# Mutating a helical minibinder against a phosphodiester glycosidase domain

The target was a phosphodiester glycosidase domain-containing protein from Bacillota, and the sequence used may represent just one domain of it. Its binding site was built mostly from loops, with contributions from a short helical stretch and a strand.

Target sequence: MLDTFVRSSAKQTGATEINYALFADETKETAAQTAEQSSAGTDASGTAGSTASSAQTGSQTAAETAGTTGAETKKRSAQTQQAYTDPLSEAYAAEESPAKSADTSASGSETAAPETETVTEPPVEFVNSDTVYQDENIRIAISEYTENDTAVYVADVQLSSAEYLKTAFANDTFGKNVTAKTSEIAAANNAILAVNGDFYGTHNSGYVIRNGILYRETDRANTDYLCIMADGSFFITTGAEYTAQELLDMGTWQCFMFGPRLIENGIINVDDNSEVARAMASNPRTAIGIVDELHYLFVVSDGRTSESDGLSLSQLAEFMQRLGAQTAYNLDGGGSSTMVFNGSLINNPTTSGRSIKERSVSDIVYIGY

The starting binder had 70 residues, arranged as two helices joined by a loop.

Starting sequence: SREALEARLRALIAEKAPLMREYYGLQSRYMASDDDEEMSSLNSQMEAVEDKADPVYLKILATKRQILAL

Modelled complex:
Amino acid sequence: MLDTFVRSSAKQTGATEINYALFADETKETAAQTAEQSSAGTDASGTAGSTASSAQTGSQTAAETAGTTGAETKKRSAQTQQAYTDPLSEAYAAEESPAKSADTSASGSETAAPETETVTEPPVEFVNSDTVYQDENIRIAISEYTENDTAVYVADVQLSSAEYLKTAFANDTFGKNVTAKTSEIAAANNAILAVNGDFYGTHNSGYVIRNGILYRETDRANTDYLCIMADGSFFITTGAEYTAQELLDMGTWQCFMFGPRLIENGIINVDDNSEVARAMASNPRTAIGIVDELHYLFVVSDGRTSESDGLSLSQLAEFMQRLGAQTAYNLDGGGSSTMVFNGSLINNPTTSGRSIKERSVSDIVYIGY
Amino acid sequence: SREALEARLRALIAEKAPLMREYYGLQSRYMASDDDEEMSSLNSQMEAVEDKADPVYLKILATKRQILAL
């Protein structure tokens, strides 16, 4: 009866890892620009804009070195290029810049002072409370909402790099029916924030990419995959469009196999099956979304209790759209839905509503080092 | 023609819809279960429904690509 696959890490060797340089390029360019500003004697541009320079100069330098291309990635890029991102990003860019009104103050009028914006960008104050964690790379804020007679917990996550958005397997083992509680996996990995992952461990098919390592390339038909890219972007696709190796070569950091997709380009898109989304029973839910570059939402709802009815997929998507998610994706739910922050359970996990306890899961999505 | 392809697309979506309702109904029962044998059975039933839905889904994708090529 018990059918257990234990795929050794043999597939994790050789060409089955992401190019980790994809994380370093933006960091190196930012550090180089900061060092260039600090070296003062090399203030080559000396322009009024030099003070925000690490971002600007990084962009210019990245553009020069971003010519790494494979023929396969070019084809995939062309298809995703038509994937309709331009109108929404253009529409929201202007709303995003109130903090950048520095161009009006013409920090350039204090040419010696404008460089202080990169240098005087205030040191990130370390914060660690019951609802907020903040350091130089990670900012997390936990909020509670009531939606559709259901408690919903949201972690607003802002990162300096996608490398801090990680995954961990139960017992550090890729395998069928290998499970542990979300809180236990989180503690074992020193996770600051964690939610349950997908249900890969209950299936023999479906792409599995975790922390840039390809573990399973067998496609699961009619499955929306969420790919979290090394540049921090979200990309939703299917095995009819890409192989797992192609996704890894494109820079996929994480790939999940639960779904469905909830939001694309800021528009609720529960597949072509919006009727199905409305028909789904209310449940505890777990979802992840992206609002803007390196700005994520981790969402967990309660359900099946007298205090919380649970959410349908449509209600979950509508809520996340209201929070500004541009892409959102559904993860394992029901008894698996669990959020952990600073070692404490945030929600009230339950399978049947009879008791509050975690159901063991195959893996977690977490924020940490 | 565009009209013919759009009608085919609507028909394929309508053919897939009841299969996806069945699939998500099974998934909802899976999410509400803490019985390993029941969970395993529900996963197998979900896979059986997917086997029926997959050919329709691939036709939907092909039809969408033909429309985009116009």

All structures here were computer models, and all effects on binding were predicted from them, not measured. Every mutation was made in the binder and compared with the working design, the best sequence up to that point.

## Step 1: p.Lys64Met

With p.Lys64Met, the modelled interaction got weaker. Lys64, on helix 2, had made no consistent contact with the target, and the methionine variant could not be placed with confidence. The mutation exchanged a positive charge for a hydrophobic side chain, but the contacts did not explain the decline. Lys64 stayed.

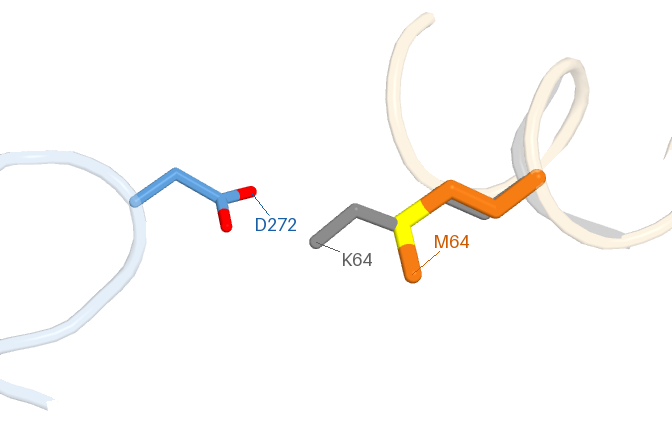
p.Lys64Met laid onto the earlier pose near target Asp272, with the old side chain in gray, the new one in orange and target residues in blue. Here and below, any dashes link polar atoms that lie close in one sampled model; the text goes by what most predictions agree on, which may be fewer bonds.

## Step 2: p.Glu47Met

The p.Glu47Met variant underperformed in silico. Glu47, on helix 2, had only grazed target His203 and Arg220, and the variant's pose was uncertain. A carboxylate may have suited this polar, partly basic patch better than an uncharged thioether, even without close contact. The mutation was dropped.

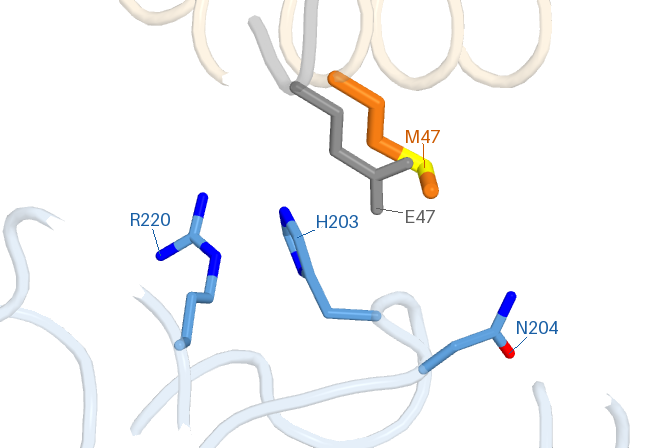
p.Glu47Met beside target His203, Asn204 and Arg220.

## Step 3: p.Gln27Met

After p.Gln27Met, the binder was predicted to bind more tightly. On helix 1, Gln27 had rested against target Phe258, whereas methionine reached Phe199 and Met280 as well. A flexible, nonpolar side chain probably suited this aromatic and sulfur-containing cluster better than an amide, which is costly to strip of water. The pose shifted, and binder Glu47 gained a hydrogen bond to the backbone of target Asn204. Met27 entered the working design.

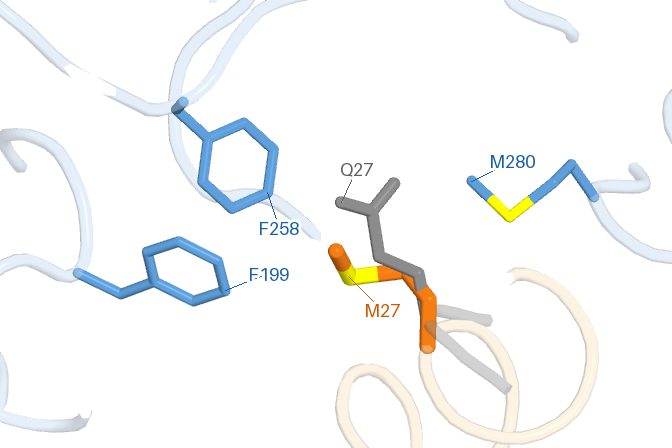
p.Gln27Met among target Phe199, Phe258 and Met280.

## Step 4: p.Lys16Ser

Introducing p.Lys16Ser made the modelled interaction much weaker. Lys16, on helix 1, had hydrogen-bonded to target Asn222, while serine kept no lasting contact, presumably because it was too short to span the gap. The binder also moved, and its Tyr30 stopped lying against target Asp332. Lysine was retained.

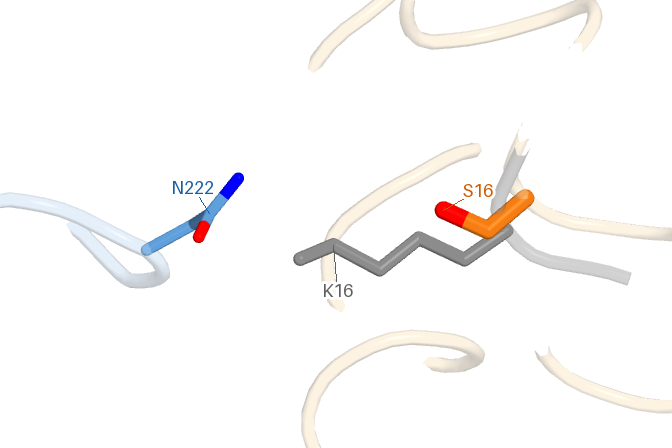
p.Lys16Ser and target Asn222.

## Step 5: p.Glu47Arg

The variant carrying p.Glu47Arg was predicted to bind far more weakly. Glu47 had by now been leaning on target His203 and hydrogen-bonding to the Asn204 backbone. With arginine, no reliable pose emerged, so any explanation was tentative. Both replacements tried here removed the carboxylate, and this one also put a positive charge near target Arg220, which might account for its larger penalty. Glu47 stayed.

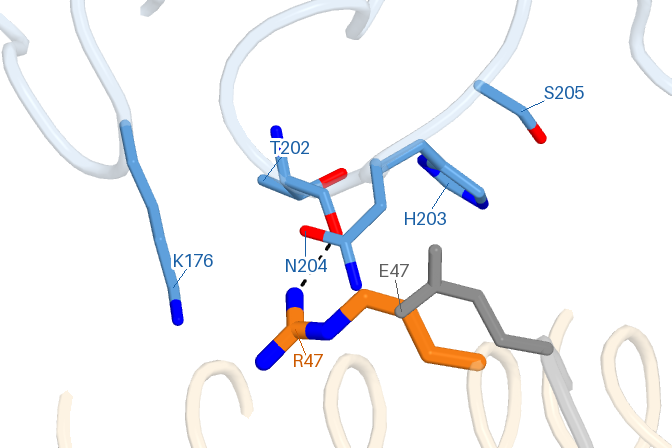
p.Glu47Arg near target Lys176 and the Thr202 to Ser205 loop.

## Step 6: p.Tyr23Asn and p.Ala48Glu

Together, p.Tyr23Asn and p.Ala48Glu outperformed the working design in silico. Tyr23, on helix 1, had hydrogen-bonded to target Arg220, but asparagine made no persistent contact. Neither alanine nor glutamate at position 48, on helix 2, engaged the target.

The gains appeared elsewhere as the pose changed. Binder Glu47 added a hydrogen bond to target Asn204 and a salt bridge to Arg220, and binder Glu50 hydrogen-bonded to target His203, although binder Arg21 lost touch with target Glu275. Better seating of helix 2 could explain the result, but neither mutation could be credited alone. Both were carried forward.

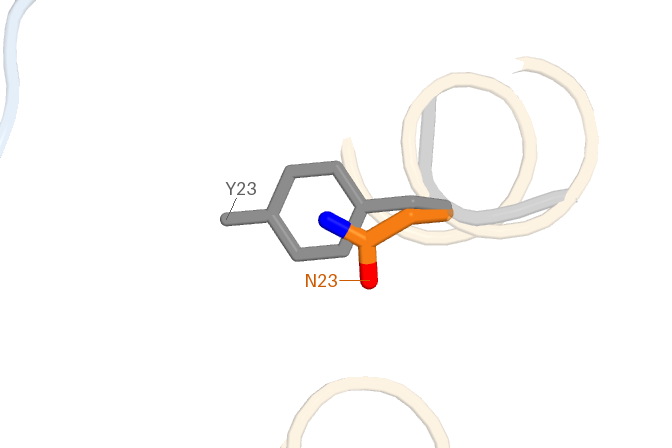
p.Tyr23Asn with the old binder laid onto the new pose and no target residue close enough to draw.

## Step 7: p.Tyr57Lys

With p.Tyr57Lys, the modelled interaction weakened sharply. Tyr57, on helix 2, had lain against target Ala221 and Asn222, and the lysine variant had no dependable pose. A broad aromatic ring plausibly covered this loop in a way that a slender, charged chain could not. The working design kept Tyr57.

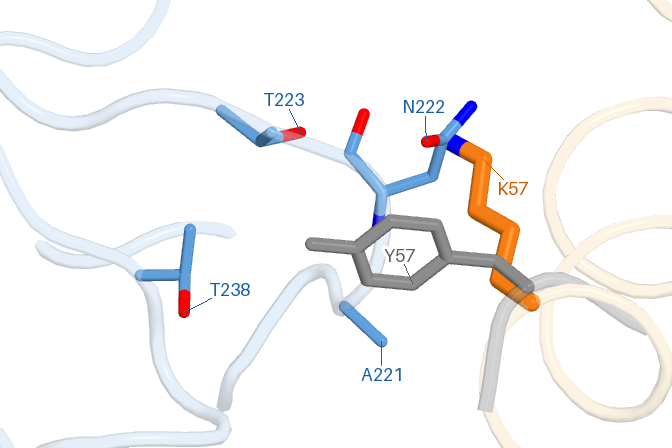
p.Tyr57Lys laid onto the earlier pose near target Ala221, Asn222, Thr223 and Thr238.

## Step 8: p.Lys16Arg and p.Ser33Glu

The combination of p.Lys16Arg and p.Ser33Glu was predicted to bind more weakly. Arginine only brushed target Asn222, where lysine had formed a hydrogen bond. In the binder's loop, Glu33 preserved the backbone hydrogen bond that Ser33 had made to target Arg359.

In the shifted pose, binder Ser40 gained a hydrogen bond to target Asn177, but target Arg220 lost its salt bridges with binder Glu47 and Asp51 and its contact with Glu50. Positive charge at position 16 may not have been enough without lysine's geometry, though the paired mutation left this unproven. Neither was kept.

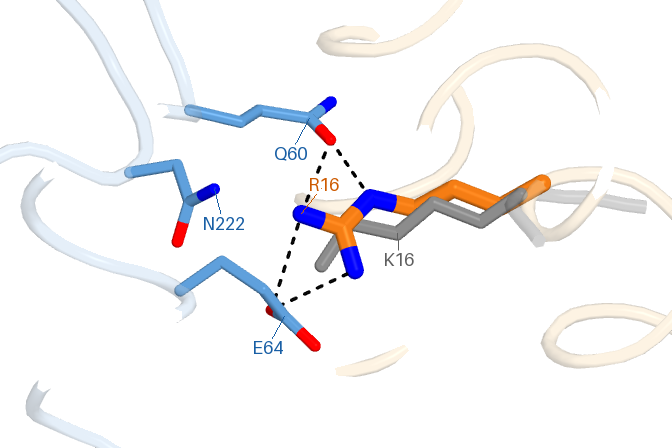
p.Lys16Arg with the old binder laid onto the new pose, near target Gln60, Glu64 and Asn222.

## Step 9: p.Met31Ile and p.Ala69Leu

Pairing p.Met31Ile with p.Ala69Leu gave a design that underperformed by a wide margin in silico. Met31, at the end of helix 1, had nestled against target Asn283, Gly333 and Gly334, with backbone hydrogen bonds to Arg304, Gly335 and Arg359. Isoleucine retained only the Asn283, Gly333 and Arg359 interactions. Position 69, on helix 2, stayed clear of the target in both forms.

The pose moved and made some new contacts, but binder Tyr30 lost packing with target Asp332 and its backbone bond to Arg359, and the Glu47 salt bridge to target Arg220 broke. Isoleucine branches close to the backbone and may have fitted the glycine-rich loop poorly, although it was not tested alone. Both mutations were discarded.

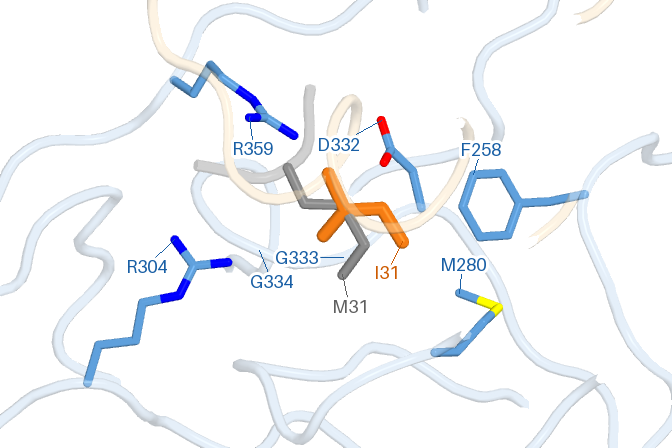
p.Met31Ile among target Phe258, Met280, Arg304, Asp332, Gly333, Gly334 and Arg359.

## Step 10: p.Asn23Tyr and p.Met39Leu

With p.Asn23Tyr and p.Met39Leu, the modelled interaction got stronger. The restored Tyr23 lightly touched target Phe199, where asparagine had reached nothing. Leu39, on helix 2, made less contact with target Arg359 than methionine had. Binder Met31 gained contact with target Met280 but lost its backbone bond to Arg359, and binder Glu47 settled against target Asn204.

These small changes offered no clear explanation. Since tyrosine had now been both removed and restored in favorable steps, neither step established a preference at position 23. Both mutations joined the working design.

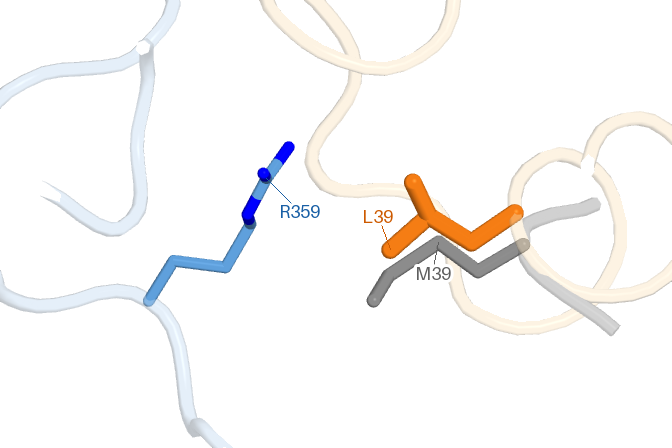
p.Met39Leu beside target Arg359.

## Step 11: p.Met20Arg, p.Leu39Met and p.Asp51Glu

The triple mutant p.Met20Arg, p.Leu39Met and p.Asp51Glu was predicted to bind much more weakly. Position 20, on helix 1, traded a faint contact with target Asn222 for an equally faint one with Val276. Met39 again lay against target Arg359, and binder Met31 regained its backbone bond to that residue.

On helix 2, Asp51 had formed a salt bridge with target Arg220, but the longer glutamate found no stable partner. As the pose shifted, binder Asp54 also lost its bridge to that arginine, and Glu47 lost side-chain bonding and packing with target Asn204. Disruption of this polar network was a likely cause, though it could not be assigned to one mutation. All three were rejected.

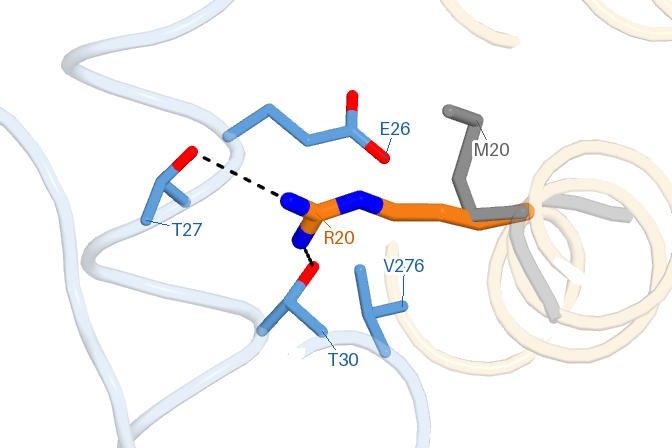
p.Met20Arg with the old binder laid onto the new pose, near target Glu26, Thr27, Thr30 and Val276.

## Step 12: p.Tyr30Arg, p.Asp34Glu and p.Glu50Met

The set p.Tyr30Arg, p.Asp34Glu and p.Glu50Met outperformed the working design in silico. Tyr30, on helix 1, had touched target Phe199, packed and hydrogen-bonded with Asp332, and made a backbone bond to Arg359. Arginine replaced these with a salt bridge to Asp332. In the loop, Glu34 kept the contact with target Thr351 but lacked aspartate's salt bridge to Lys357. On helix 2, Met50 stayed against target Arg220 without glutamate's hydrogen bond to His203.

The binder repositioned, bringing its Met20 onto target Asn222 and its Tyr24 onto Glu275, while its Tyr23 hydrogen-bonded to Arg220. Binder Met27 left target Phe258, and binder Met31 left Gly334 and Gly335. Charge pairing with Asp332 may have outweighed the losses, but its contribution was not isolated. All three mutations were kept.

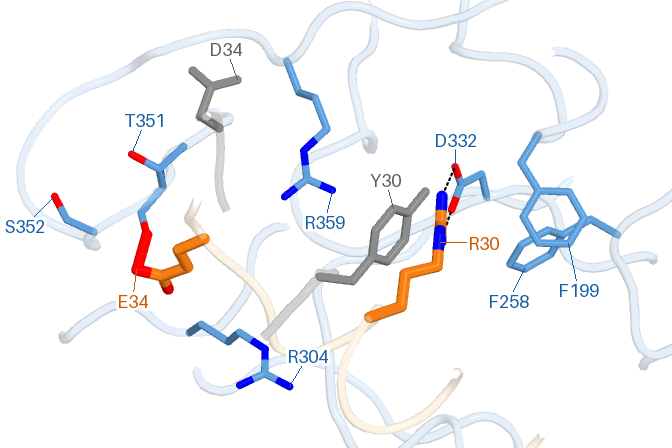
p.Tyr30Arg and p.Asp34Glu near target Phe199, Phe258, Arg304, Asp332, Thr351, Ser352 and Arg359.

## Step 13: p.Tyr24Arg and p.Leu61Val

Under p.Tyr24Arg and p.Leu61Val, the modelled interaction became weaker. Tyr24, on helix 1, had covered target Glu275, Val276 and Ala279, whereas arginine touched only Val276 and formed no salt bridge with Glu275. On helix 2, the shorter Val61 gave up leucine's contact with target Ala240.

The altered pose returned binder Met27 to target Phe258 and brought binder Arg30 to Phe199 and Arg359, but cost the contacts of binder Met20 with Asn222, Tyr23 with Arg220 and Met27 with Ala279. Both mutations reduced nonpolar coverage, so either could have contributed. Neither was adopted.

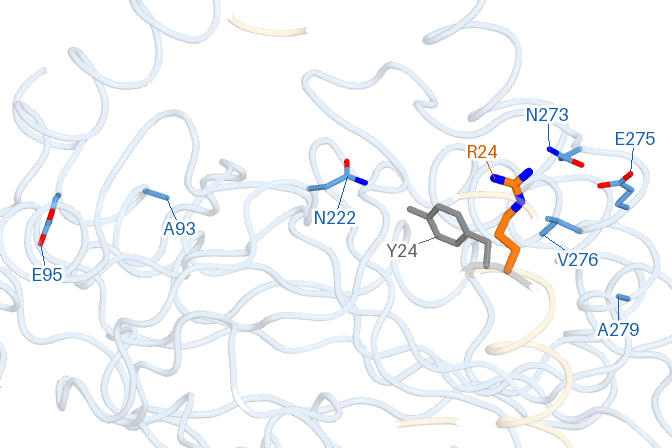
p.Tyr24Arg near target Asn222, Asn273, Glu275, Val276 and Ala279.

## Step 14: p.Lys16Phe

The p.Lys16Phe variant underperformed heavily in silico. Phenylalanine lay against target Ala221 and Asn222 but could not reproduce lysine's hydrogen bond to Asn222. Binder Asp51 and Tyr57 lost hydrogen bonds to target Asn204 and Asp219, respectively, and binder Met27 lost contact with Ala279. Serine, arginine and phenylalanine had all lacked the Asn222 bond, suggesting that position 16 needed a well-placed donor more than bulk. Lys16 remained.

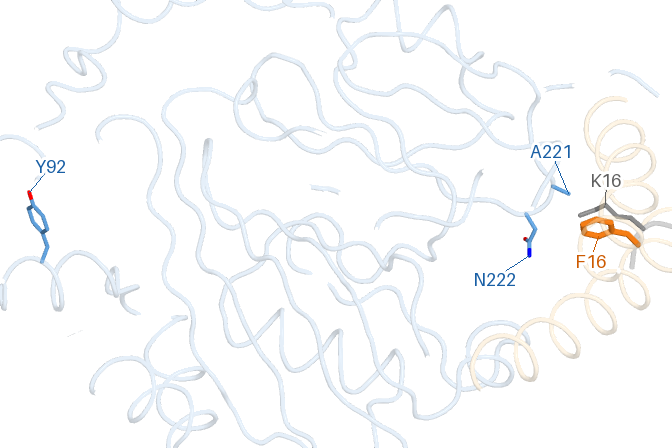
p.Lys16Phe near target Tyr92, Ala221 and Asn222.

## Step 15: p.Leu39Val and p.Asp54Glu

With p.Leu39Val and p.Asp54Glu, the binder was predicted to bind far more weakly. Leu39 had come to rest against target Arg359, which valine only skimmed. Asp54, on helix 2, had hydrogen-bonded to target Ser205 and the Ala221 backbone, and glutamate kept only the Ser205 bond.

The pose shifted, binder Asp51 lost its bond to target Asn204, and binder Tyr57 lost packing with Asp219 and Arg220. Light contact at position 39 had been tolerated in step 10, so the longer acid at position 54 was the likelier cause, though this remained an inference. Both mutations were dropped.

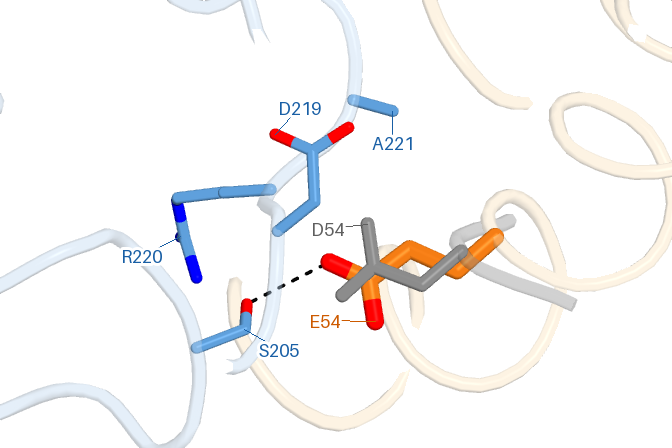
p.Asp54Glu near target Ser205, Asp219, Arg220 and Ala221.

## The resulting design

The best design overall came from step 12. It carried p.Gln27Met, p.Tyr30Arg, p.Asp34Glu, p.Met39Leu, p.Ala48Glu and p.Glu50Met. It far outperformed the starting binder in silico, and its interface was modelled with confidence.

Final sequence: SREALEARLRALIAEKAPLMREYYGLMSRRMASEDDEELSSLNSQMEEVMDKADPVYLKILATKRQILAL

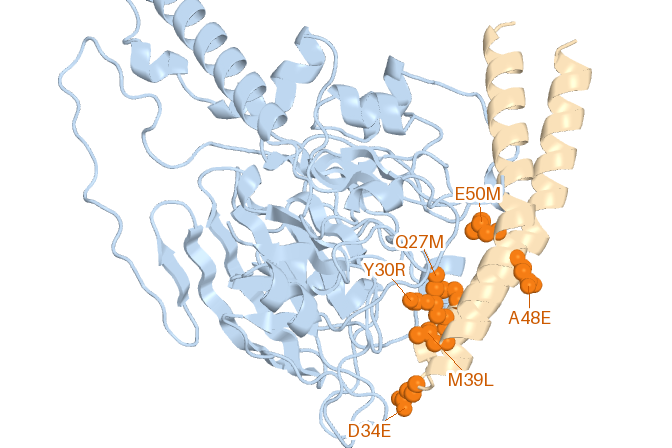
The final complex, with the target in pale blue, the binder in pale orange and side chains that differ from the start as orange spheres.

## What the predictions favored

On binder helix 1, the predictions favored lysine at position 16 for hydrogen bonding to target Asn222, and methionine at 27 for the nonpolar patch around target Phe199 and Met280. With support only from combined mutations, they also favored tyrosine at 24 over the target's short helix, arginine at 30 opposite target Asp332, and unbranched methionine at 31 beside target Asn283 and Gly333.

On helix 2, they favored glutamate at 47 for target His203, Asn204 and Arg220, and an aromatic ring at 57 over target Asp219 to Ala221. Less directly, they favored short aspartates at 51 and 54 for target Asn204, Ser205 and the Ala221 backbone, and leucine at 39 and 61 against target Arg359 and Ala240.

The changes to avoid were replacing Lys16, removing or reversing the charge at 47, and exchanging Tyr57 for lysine. Lengthening either aspartate or branching position 31 appeared only in strongly disfavored combinations, so even conservative substitutions called for caution at this loop-rich site.